Fitting an antibody to the helix of a GNAT acetyltransferase

How does a binder grip a surface that mixes greasy side chains, charged groups and exposed backbone? It must cover the nonpolar parts while giving a partner to each polar group it takes away from water. This is the problem posed by a site on an acetyltransferase (GNAT) domain-containing protein from Paenibacillus, formed by a helix and its neighbouring strands and loops. All structures and effects on binding here are computational predictions, with no experimental measurement behind them.

Target sequence: MKPKWAVVLMSRLIKHAELHEAGIVLLTIREAFQEFEGKLIPQSGALRETEASIRGEIAEGGGAVIVWDGAEPIGAAVYSFKDSYLYIGRVSVKPAWRGKGIGREIMAYLEGFAVDSGCSETEVGVRLSIPGNVNFYAGMQYEVREHLFYPEGTDSWYVMRKRIV

Starting antibody Fv: VH: DVKLVESGGGLVKLGGSLKLSCAASGFTVYYYRMSWVRQTPEKRLELVAVILAVRGKTYYPDTVKGRFTISRDNAQNTLYLQMSSLKSEDTALYYCARYTPGPDGYMDYWGQGTTLTVSS VL: DVVMTQTPLSLPVSLGDQASISCRSSQSLLLSNGNTVLHWYLQKPGQSPKLLIYKVSNRASGVPDRFSGSGSGTDFTLKISRVEAEDLGVYFCSQSLRYSTTFGGGTKLEIK

Predicted structure:
């Protein structure tokens, strides 16, 4: 008889997006961030992404990942390489799929990918006006490195980094 | 389905050169740490080359450093091992293998292997 | 490099026996993230190695529960509670610290 753990969670898969999948990445980001439309000043950069901006990220040495449940995209993130660290942004989980650890799965996957790509750290930007986000990343051992302010003076964010090696 | 298929093995004279290939399907080589592992006639397993994801930094043990070069062709989704200055000790069955992501990565898929025999 | 030492090199058994294989590393395999990077592979006759156990005690997909891994620090054990014919072959432990991987010398599990 096969062990029960062998049948658990085999349906969820994180994959790097191909260029033709940029639209899927975009729609997943929009669905996850739609709740913030009109509520943040300045507006979230996630809501200003276009298919062209996502294609540019994928084509120019960065990339994106899609979380798949079977054929359904349920989460996404984008990433870009700096000299010693991987920047991770637009971490998205569709509202119906939240509370299941998928955001942590995306981060763990990209942290491993960053190691495999020779990076020593990963970095996120965490907007302070969105409650709970700092605690989410701090719970994954991200540490605040810098506190930055938007030019409008209406909000701010943390640069948070995690040493992964 | 993930599949790795090695080819290019054969009989080579001492001091000769040979290039091995590993055709990958079911995943994109560019995004994974990839390796070549050889199995000697004594059945020992030895890592001989690693290439990192994306930026492609490479690592070699001292036994082959300077003689072996790992590389990849991302358009063909193919991994290579260029071997030169071959010694009798290089006679082995050569596998390509994929690591799972991250610092605690292990080799989750191996090919069938291709045999190199170095003759005097 | 991290040296991996397996014992025994040959392990003759009767079907249904328990089998136990030891693996020792020359240094700790514990990472700062709390994971221990000790893995086991099985190479059945005429086949390539296949993952059996990862990170000390986690069975790979499809591996039956008669296989168990244990240990910590530098000392590790693979056990098979009741050996079946499909379990015969050569078992290798390995470590994957950073970008380097080394293997134990192998243990051949064979019928008496």
């Amino acid at each position: 008889m096969k062990p029960k753990w062998a049948v658990v969670l085999m349906s969820r898969l994180i994959k790097h997006a191909e260029l033709h999948e940029a639209g899927i990445v975009l729609l997943t980001i929009r669905e996850a961030f739609q709740e913030f439309e009109g509520k943040l000043i300045p507006q979230s950069g996630a809501l200003r992404e276009t298919e062209a901006s996502i294609r540019g990220e994928i084509a120019e040495g960065g990339g994106a990942v899609i979380v798949w449940d079977g054929a359904e995209p349920i989460g996404a993130a984008v990433y870009s390489f700096k000299d010693s660290y991987l920047y991770i942004g637009r971490v998205s989980v569709k509202p119906a799929w939240r509370g299941k650890g998928i955001g942590r799965e995306i981060m763990a996957y990209l942290e491993g990918f960053a190691v495999d790509s020779g990076c020593s750290e990963t970095e996120v930007g965490v907007r302070l006006s969105i409650p709970g986000n700092v605690n989410f990343y701090a719970g994954m051992q991200y540490e605040v490195r810098e506190h930055l302010f938007y030019p409008e003076g209406t909000d701010s964010w943390y640069v948070m980094r995690k040493r992964i090696v | 389905d993930v599949k790795l298929v090695e080819s290019g093995g054969g009989l080579v004279k001492l001091g000769g050169s040979l290039k091995l290939s590993c055709a990958a399907s079911g995943f994109t080589v560019y995004y994974y740490r990839m390796s070549w592992v050889r199995q000697t006639p004594e059945k020992r397993l030895e890592l001989v080359a690693v290439i990192l994801a994306v930026r492609g930094k490479t690592y070699y043990p001292d036994t082959v450093k300077g003689r072996f070069t790992i590389s990849r062709d991302n358009a063909q989704n193919t991994l290579y091992l260029q071997m030169s200055s071959l010694k009798s000790e290089d006679t082995a069955l050569y596998y390509c293998a994929r690591y799972t992501p991250g610092p605690d990565g292990y080799m989750d898929y191996w090919g069938q292997g291709t045999t190199l025999t170095v003759s005097s | 490099d991290v040296v991996m030492t397996q014992t025994p090199l040959s392990l003759p058994v009767s079907l249904g026996d328990q089998a136990s294989i030891s693996c020792r590393s020359s240094q700790s395999l514990l990472l700062s993230n709390g994971n221990t990077v000790l893995h086991w592979y099985l190479q059945k006759p005429g086949q390539s190695p296949k993952l059996l156990i990862y990170k000390v005690s986690n069975r790979a997909s499809g591996v039956p529960d008669r296989f168990s891994g244990s240990g910590s620090g530098t000392d590790f054990t693979l056990k098979i509670s009741r050996v079946e014919a499909e379990d015969l072959g050569v078992y290798f432990c390995s470590q994957s610290l950073r970008y380097s991987t080394t293997f134990g010398g192998g243990t051949k599990l064979e019928i008496k």

Numbering is sequential along each chain. At the start, heavy-chain R33 forms a salt bridge with target D116, and the backbones of heavy-chain A53 and G102 hydrogen-bond to the same residue. Heavy-chain Y31 and V54 cover target F113. Each round makes substitutions in the template, meaning the best design so far, and is judged against it.

Round 1. The substitutions are light-chain R59H/R98L, in CDR-L2 and CDR-L3, where neither arginine has a steady contact with the target. The modelled interface improves, and this design becomes the template. L98 packs against target V165, H59 makes no lasting contact, and heavy-chain G102 loses a backbone hydrogen bond to target G112. Leucine is a natural partner for valine and may explain the gain, although the two substitutions are not tested separately.

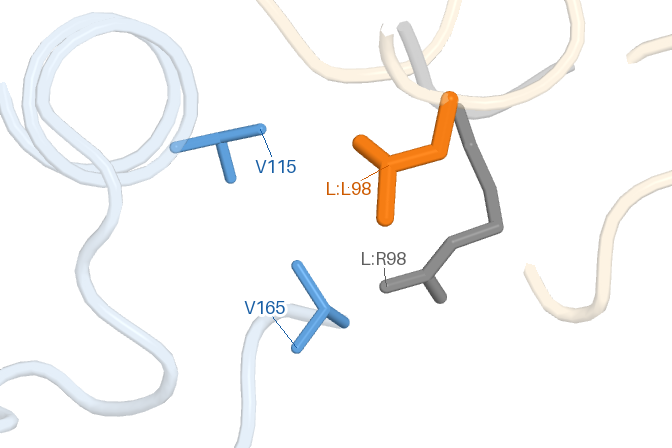
Light-chain R98L near target V115 and V165, with the old side chain in gray, the new one in orange and target residues in blue. Only one of the repeated predictions is pictured each time, with dashes for its possible hydrogen bonds; a bond that most other predictions lack is treated as absent in the text.

Round 2. Heavy-chain R55L/G102S is combined with light-chain Y99F. R55, in CDR-H2, lies against target F81 and hydrogen-bonds to the backbone of target K82, D83 and S117. G102, in CDR-H3, bonds through its backbone to target D116, while Y99, in CDR-L3, packs on target V115 and bonds to its backbone. The design is predicted to bind far more weakly, and no reliable pose emerges. Leucine and phenylalanine cannot supply the lost side-chain hydrogen bonds, and serine may crowd the glycine's position. Any of these could be responsible.

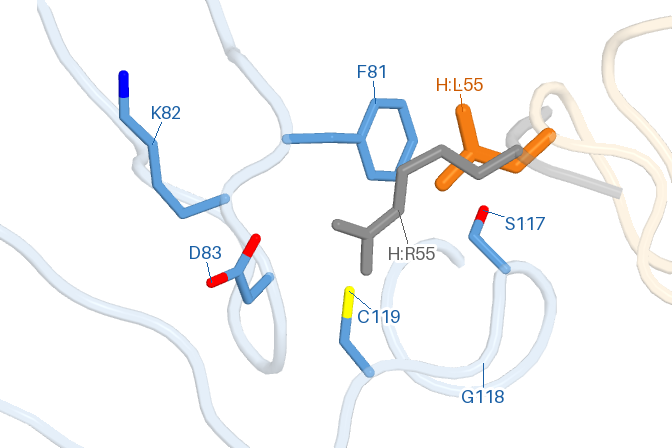
Heavy-chain R55L beside target F81, K82, D83 and S117.

Round 3. Heavy-chain P101Y/P103V replaces both CDR-H3 prolines, alongside light-chain S96K in CDR-L3. P101 only grazes target D116, P103 rests on target V115, and S96 has no steady contact. Tighter binding is predicted, and all three pass into the template. Y101 hydrogen-bonds to target H16 and packs against target Y109, G112, F113 and D116. V103 reaches both target V115 and V165, while K96 stays out of contact. The pose shifts, costing the packing of heavy-chain A53 on target D116, heavy-chain R55 on target F81 and light-chain L98 on target V165. Tyrosine is the likeliest contributor, since its ring can lie over the helix, where G112 leaves room, while its hydroxyl finds a polar partner. Its share is not isolated, however.

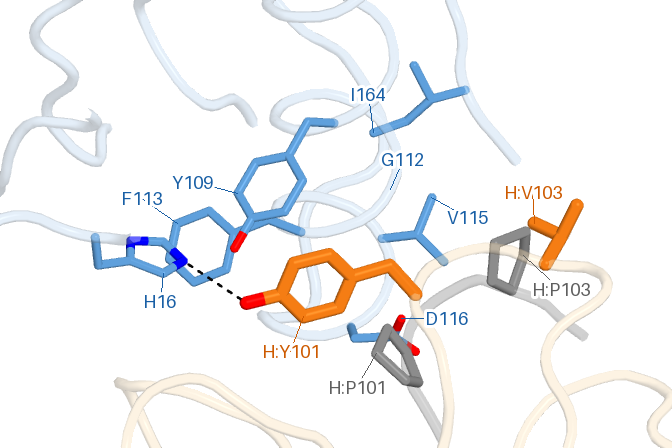
Heavy-chain P101Y/P103V with target H16, Y109, G112, F113, V115 and D116.

Round 4. Heavy-chain Y101S is paired with light-chain S61Q. Y101 spans the target helix and bonds to target H16, whereas S61, in CDR-L2, makes no regular contact. The modelled interface deteriorates sharply, leaving no dependable pose. Serine keeps a hydroxyl but has neither the reach nor the surface of tyrosine, which makes it the more probable cause.

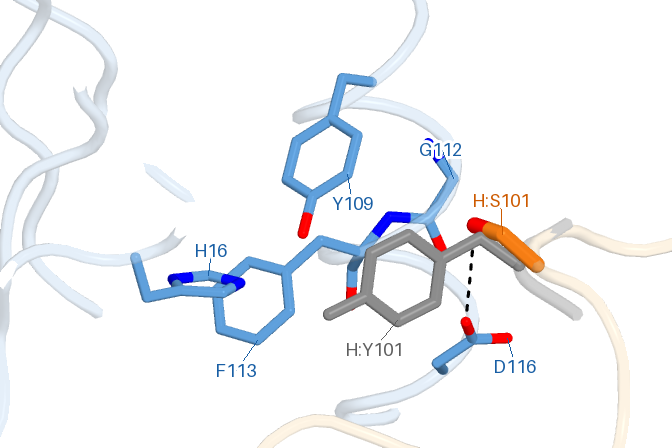
Heavy-chain Y101S with target H16, Y109, G112, F113 and D116.

Round 5. Light-chain T36S removes a methyl group from a CDR-L1 residue that does not engage the target. Predicted binding is about the same, so the template stands. Serine makes no contact either, and the methyl apparently matters little to the interface.

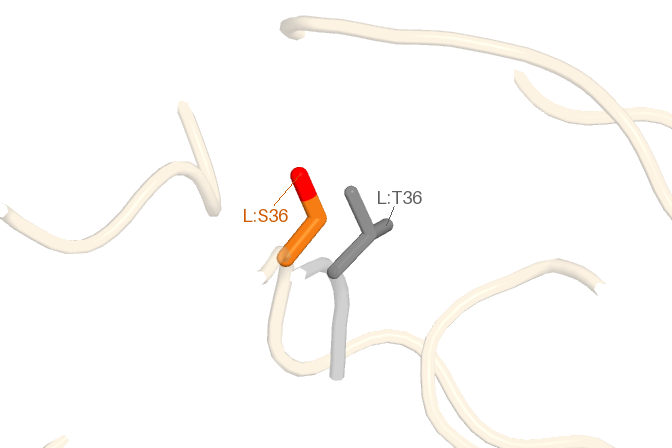
Light-chain T36S, with no target residue close enough to be drawn.

Round 6. Light-chain S61G removes the side chain of the CDR-L2 serine, which has no steady partner on the target. The modelled interface holds level, and the template keeps serine. Glycine also lacks contacts. This suggests that the serine side chain is dispensable, though it does not show that the glutamine of round 4 is harmless.

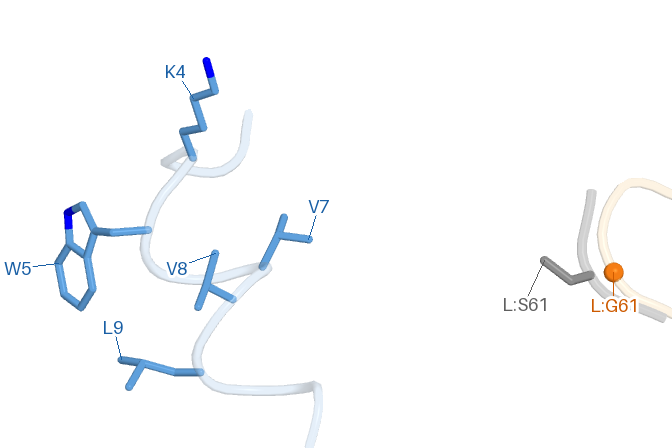
Light-chain S61G with target K4, W5, V7, V8 and L9.

Round 7. The substitutions are heavy-chain Y31L/Y101F/Y109F. Y31, in CDR-H1, packs against target H16 and F113, and Y101 covers the helix and bonds to H16. Heavy-chain Y109, a CDR-H3 residue distinct from target Y109, has no stable contact. Much weaker binding is predicted, with no convincing pose. F101 retains the ring but cannot make the hydroxyl's hydrogen bond, and L31 gives up an aromatic face. Both losses may matter, but this combination cannot separate them.

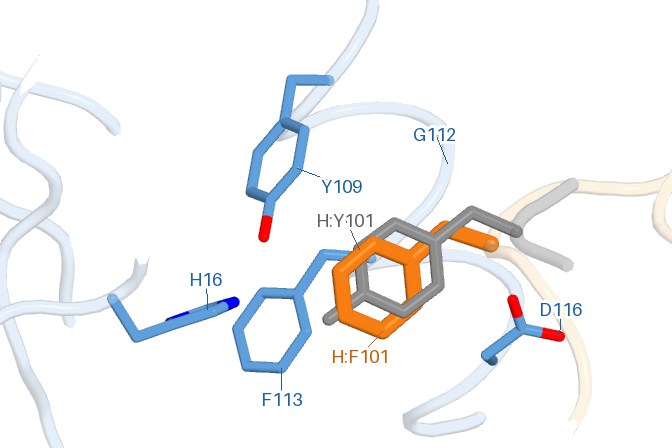
Heavy-chain Y101F with target H16, Y109, G112, F113 and D116.

Round 8. Light-chain L97N puts a polar amide in place of a CDR-L3 leucine that makes no steady target contact. This design is predicted to bind more tightly and becomes the template. N97 does not engage the target, but its neighbour L98 regains its packing on target V165. The effect is presumably indirect, perhaps through a loop shape that presents L98 better.

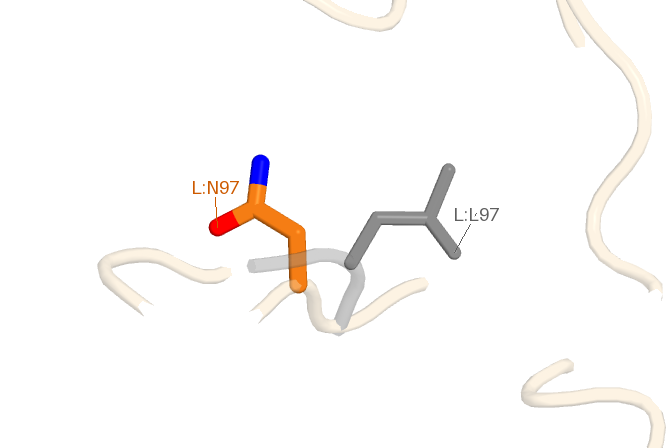
Light-chain L97N, with no target residue near enough to appear.

Round 9. Heavy-chain Y31T shortens the side chain that lies against target H16 and F113. The modelled interface deteriorates. Threonine still touches both residues, so the identity of the partners does not explain the loss. A small branched side chain probably covers these rings less well than tyrosine does.

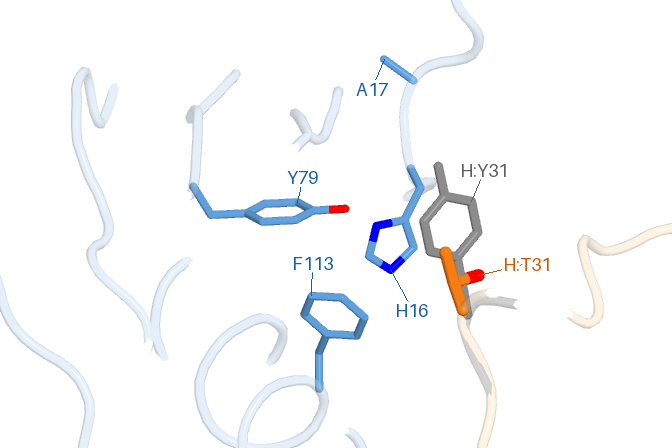
Heavy-chain Y31T with target H16, A17, Y79 and F113.

Round 10. Heavy-chain L52E introduces a negative charge in CDR-H2, where leucine brushes target D116, S117 and G118. Predicted binding hardly changes, and leucine stays in the template. Glutamate makes the same glancing contacts. One might expect repulsion from D116, but the side chain may be exposed enough to keep its charge in water.

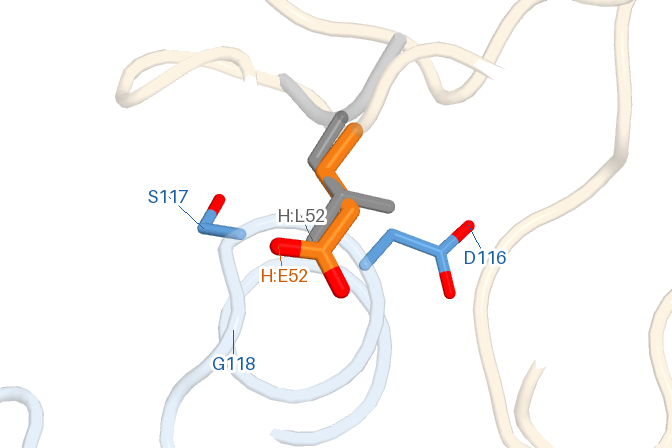
Heavy-chain L52E beside target D116, S117 and G118.

Round 11. Heavy-chain G102L comes with light-chain S32L. In this template, the G102 backbone hydrogen-bonds to target G112 and D116, while S32, in CDR-L1, just reaches target V165. The modelled interface deteriorates severely, and the antibody has no trustworthy placement. Such close backbone contact probably leaves little room for a side chain. That would also fit G102S in round 2, although both glycine replacements come with other substitutions.

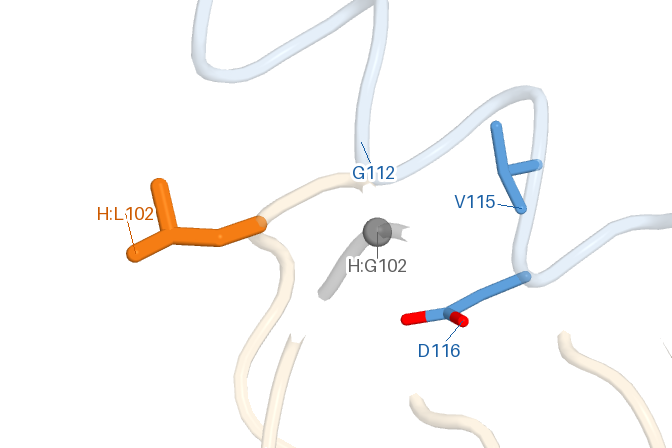
Heavy-chain G102L with target G112, V115 and D116.

Round 12. Heavy-chain V103T exchanges a methyl for a hydroxyl in the side chain that packs on target V115 and V165. The modelled interface is essentially unchanged, and valine is retained. Threonine has nearly the same branched shape and keeps both contacts, suggesting that this position tolerates some polarity if the shape is preserved.

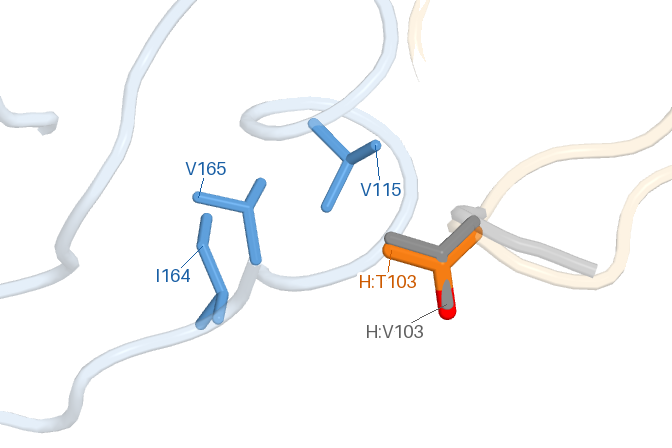
Heavy-chain V103T with target V115, I164 and V165.

Round 13. Heavy-chain Y31I places a branched hydrocarbon where tyrosine meets target H16 and F113. The design is predicted to bind more weakly. Isoleucine keeps both partners, as threonine does in round 9. Since polar and nonpolar replacements both fall short, the likely missing feature is tyrosine's broad, flat shape.

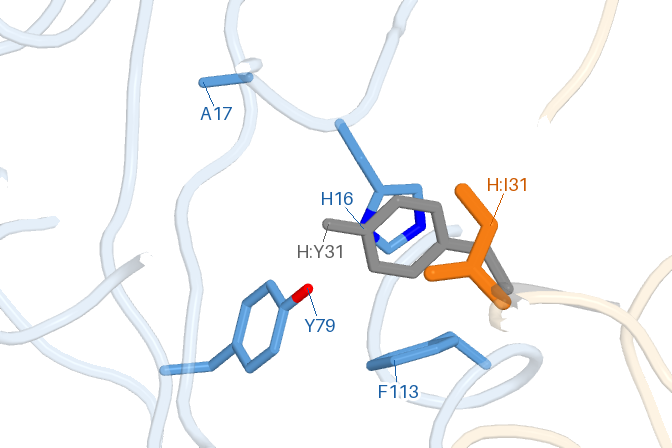
Heavy-chain Y31I with target H16, A17, Y79 and F113.

Round 14. Heavy-chain Y31M/V54Q alters both sides of a shared contact: Y31 packs on target H16 and F113, and V54, in CDR-H2, on target F81 and F113. Again the modelled interface deteriorates. Both new residues keep those partners and Q54 adds target S117, but heavy-chain R55 loses its hydrogen bond to the target K82 backbone. The missing ring, an amide set against phenylalanines and the lost bond are all plausible costs.

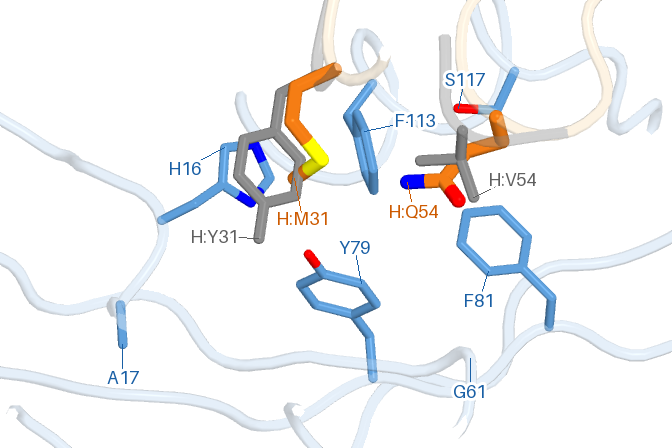
Heavy-chain Y31M/V54Q with target H16, Y79, F81, F113 and S117.

Round 15. Heavy-chain L52S is joined by light-chain L98G. L52 skims target D116, S117 and G118, and L98 packs on target V165. Weaker binding is predicted. S52 only brushes D116 and G98 has no steady contact, although light-chain P64 newly packs on target W5. Given the tolerance of position 52 in round 10, losing the leucine against V165 is the likelier explanation.

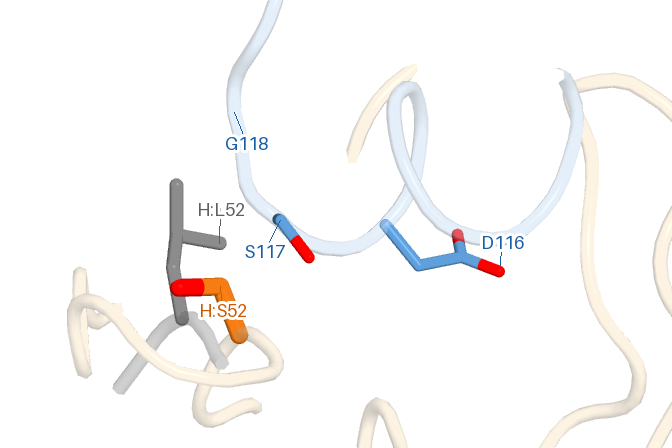
Heavy-chain L52S beside target D116, S117 and G118.

Round 16. Heavy-chain L52Y/Y101L is combined with light-chain L98G. L52 sits lightly at the end of the target helix, Y101 lies across it and bonds to target H16, and L98 meets target V165. The design is predicted to bind much more weakly and finds no reliable pose. L98G still allows a pose in round 15, which points toward the heavy chain. L101 lacks both ring and hydroxyl, and Y52 may also be too bulky.

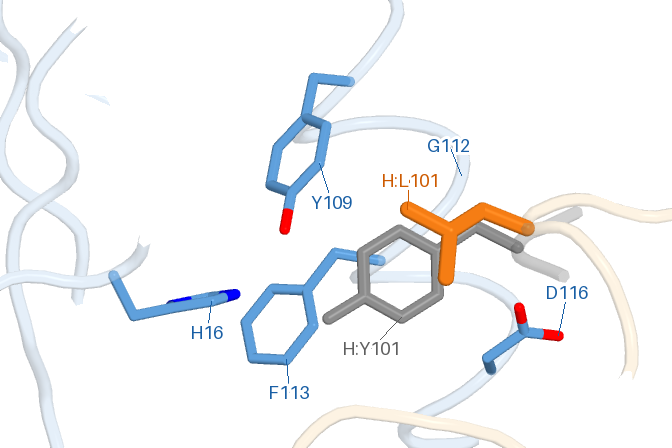
Heavy-chain Y101L with target H16, Y109, G112, F113 and D116.

Round 17. The substitutions are heavy-chain Y31L/Y32F/Y101R. Y31 packs on target H16 and F113, its CDR-H1 neighbour Y32 grazes target Y109, and Y101 joins the helix to target H16. The modelled interface deteriorates greatly, yet the new contacts look attractive. R101 hydrogen-bonds to target H16 and Y109, packs along the helix and forms a salt bridge with target D116. L31 keeps its partners, F32 loses its contact, and heavy-chain A53 regains packing on D116. These contacts do not account for the result. Possibly the loss of aromatic rings at 31 and 101, with the cost of burying a charge, outweighs the added bonds.

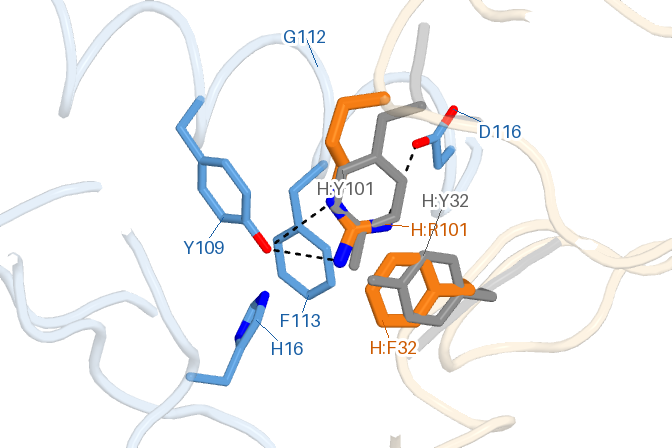
Heavy-chain Y32F/Y101R with target H16, Y109, G112, F113 and D116.

The best design is the template from round 8, carrying heavy-chain P101Y/P103V and light-chain R59H/S96K/L97N/R98L. It is predicted to bind far more tightly than the starting antibody, and its interface is modelled with confidence.

Final sequence: VH: DVKLVESGGGLVKLGGSLKLSCAASGFTVYYYRMSWVRQTPEKRLELVAVILAVRGKTYYPDTVKGRFTISRDNAQNTLYLQMSSLKSEDTALYYCARYTYGVDGYMDYWGQGTTLTVSS VL: DVVMTQTPLSLPVSLGDQASISCRSSQSLLLSNGNTVLHWYLQKPGQSPKLLIYKVSNHASGVPDRFSGSGSGTDFTLKISRVEAEDLGVYFCSQKNLYSTTFGGGTKLEIK

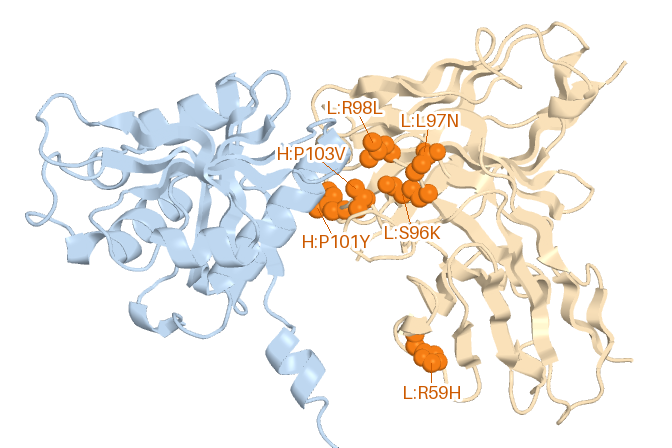
The whole final complex, with the target in pale blue, the binder in pale orange and side chains that differ from the start as orange spheres.

The predictions favor a binder that covers the target's aromatic patch with tyrosines. Heavy-chain Y31 lies against target H16 and F113, and heavy-chain Y101 spans the helix while bonding to H16. The evidence is most direct for Y31, which is replaced on its own. Beside them, heavy-chain V54 gives target F81 and F113 a compact nonpolar partner.

The favored design also satisfies the polar groups around the end of the helix. Target D116 pairs with heavy-chain R33 and the backbones of heavy-chain A53 and G102, and heavy-chain R55 bonds to the backbone of target K82 and D83. Target V115 and V165 suit a small branched residue, valine or threonine, at heavy-chain 103. V165 is also covered by leucine at light-chain 98, apparently helped by asparagine at 97.

Heavy-chain 52 and light-chain 36 and 61 allow some variation. The predictions argue against trading away either interface tyrosine and, less directly, against adding a side chain at heavy-chain 102 or removing those of heavy-chain R55 and light-chain L98.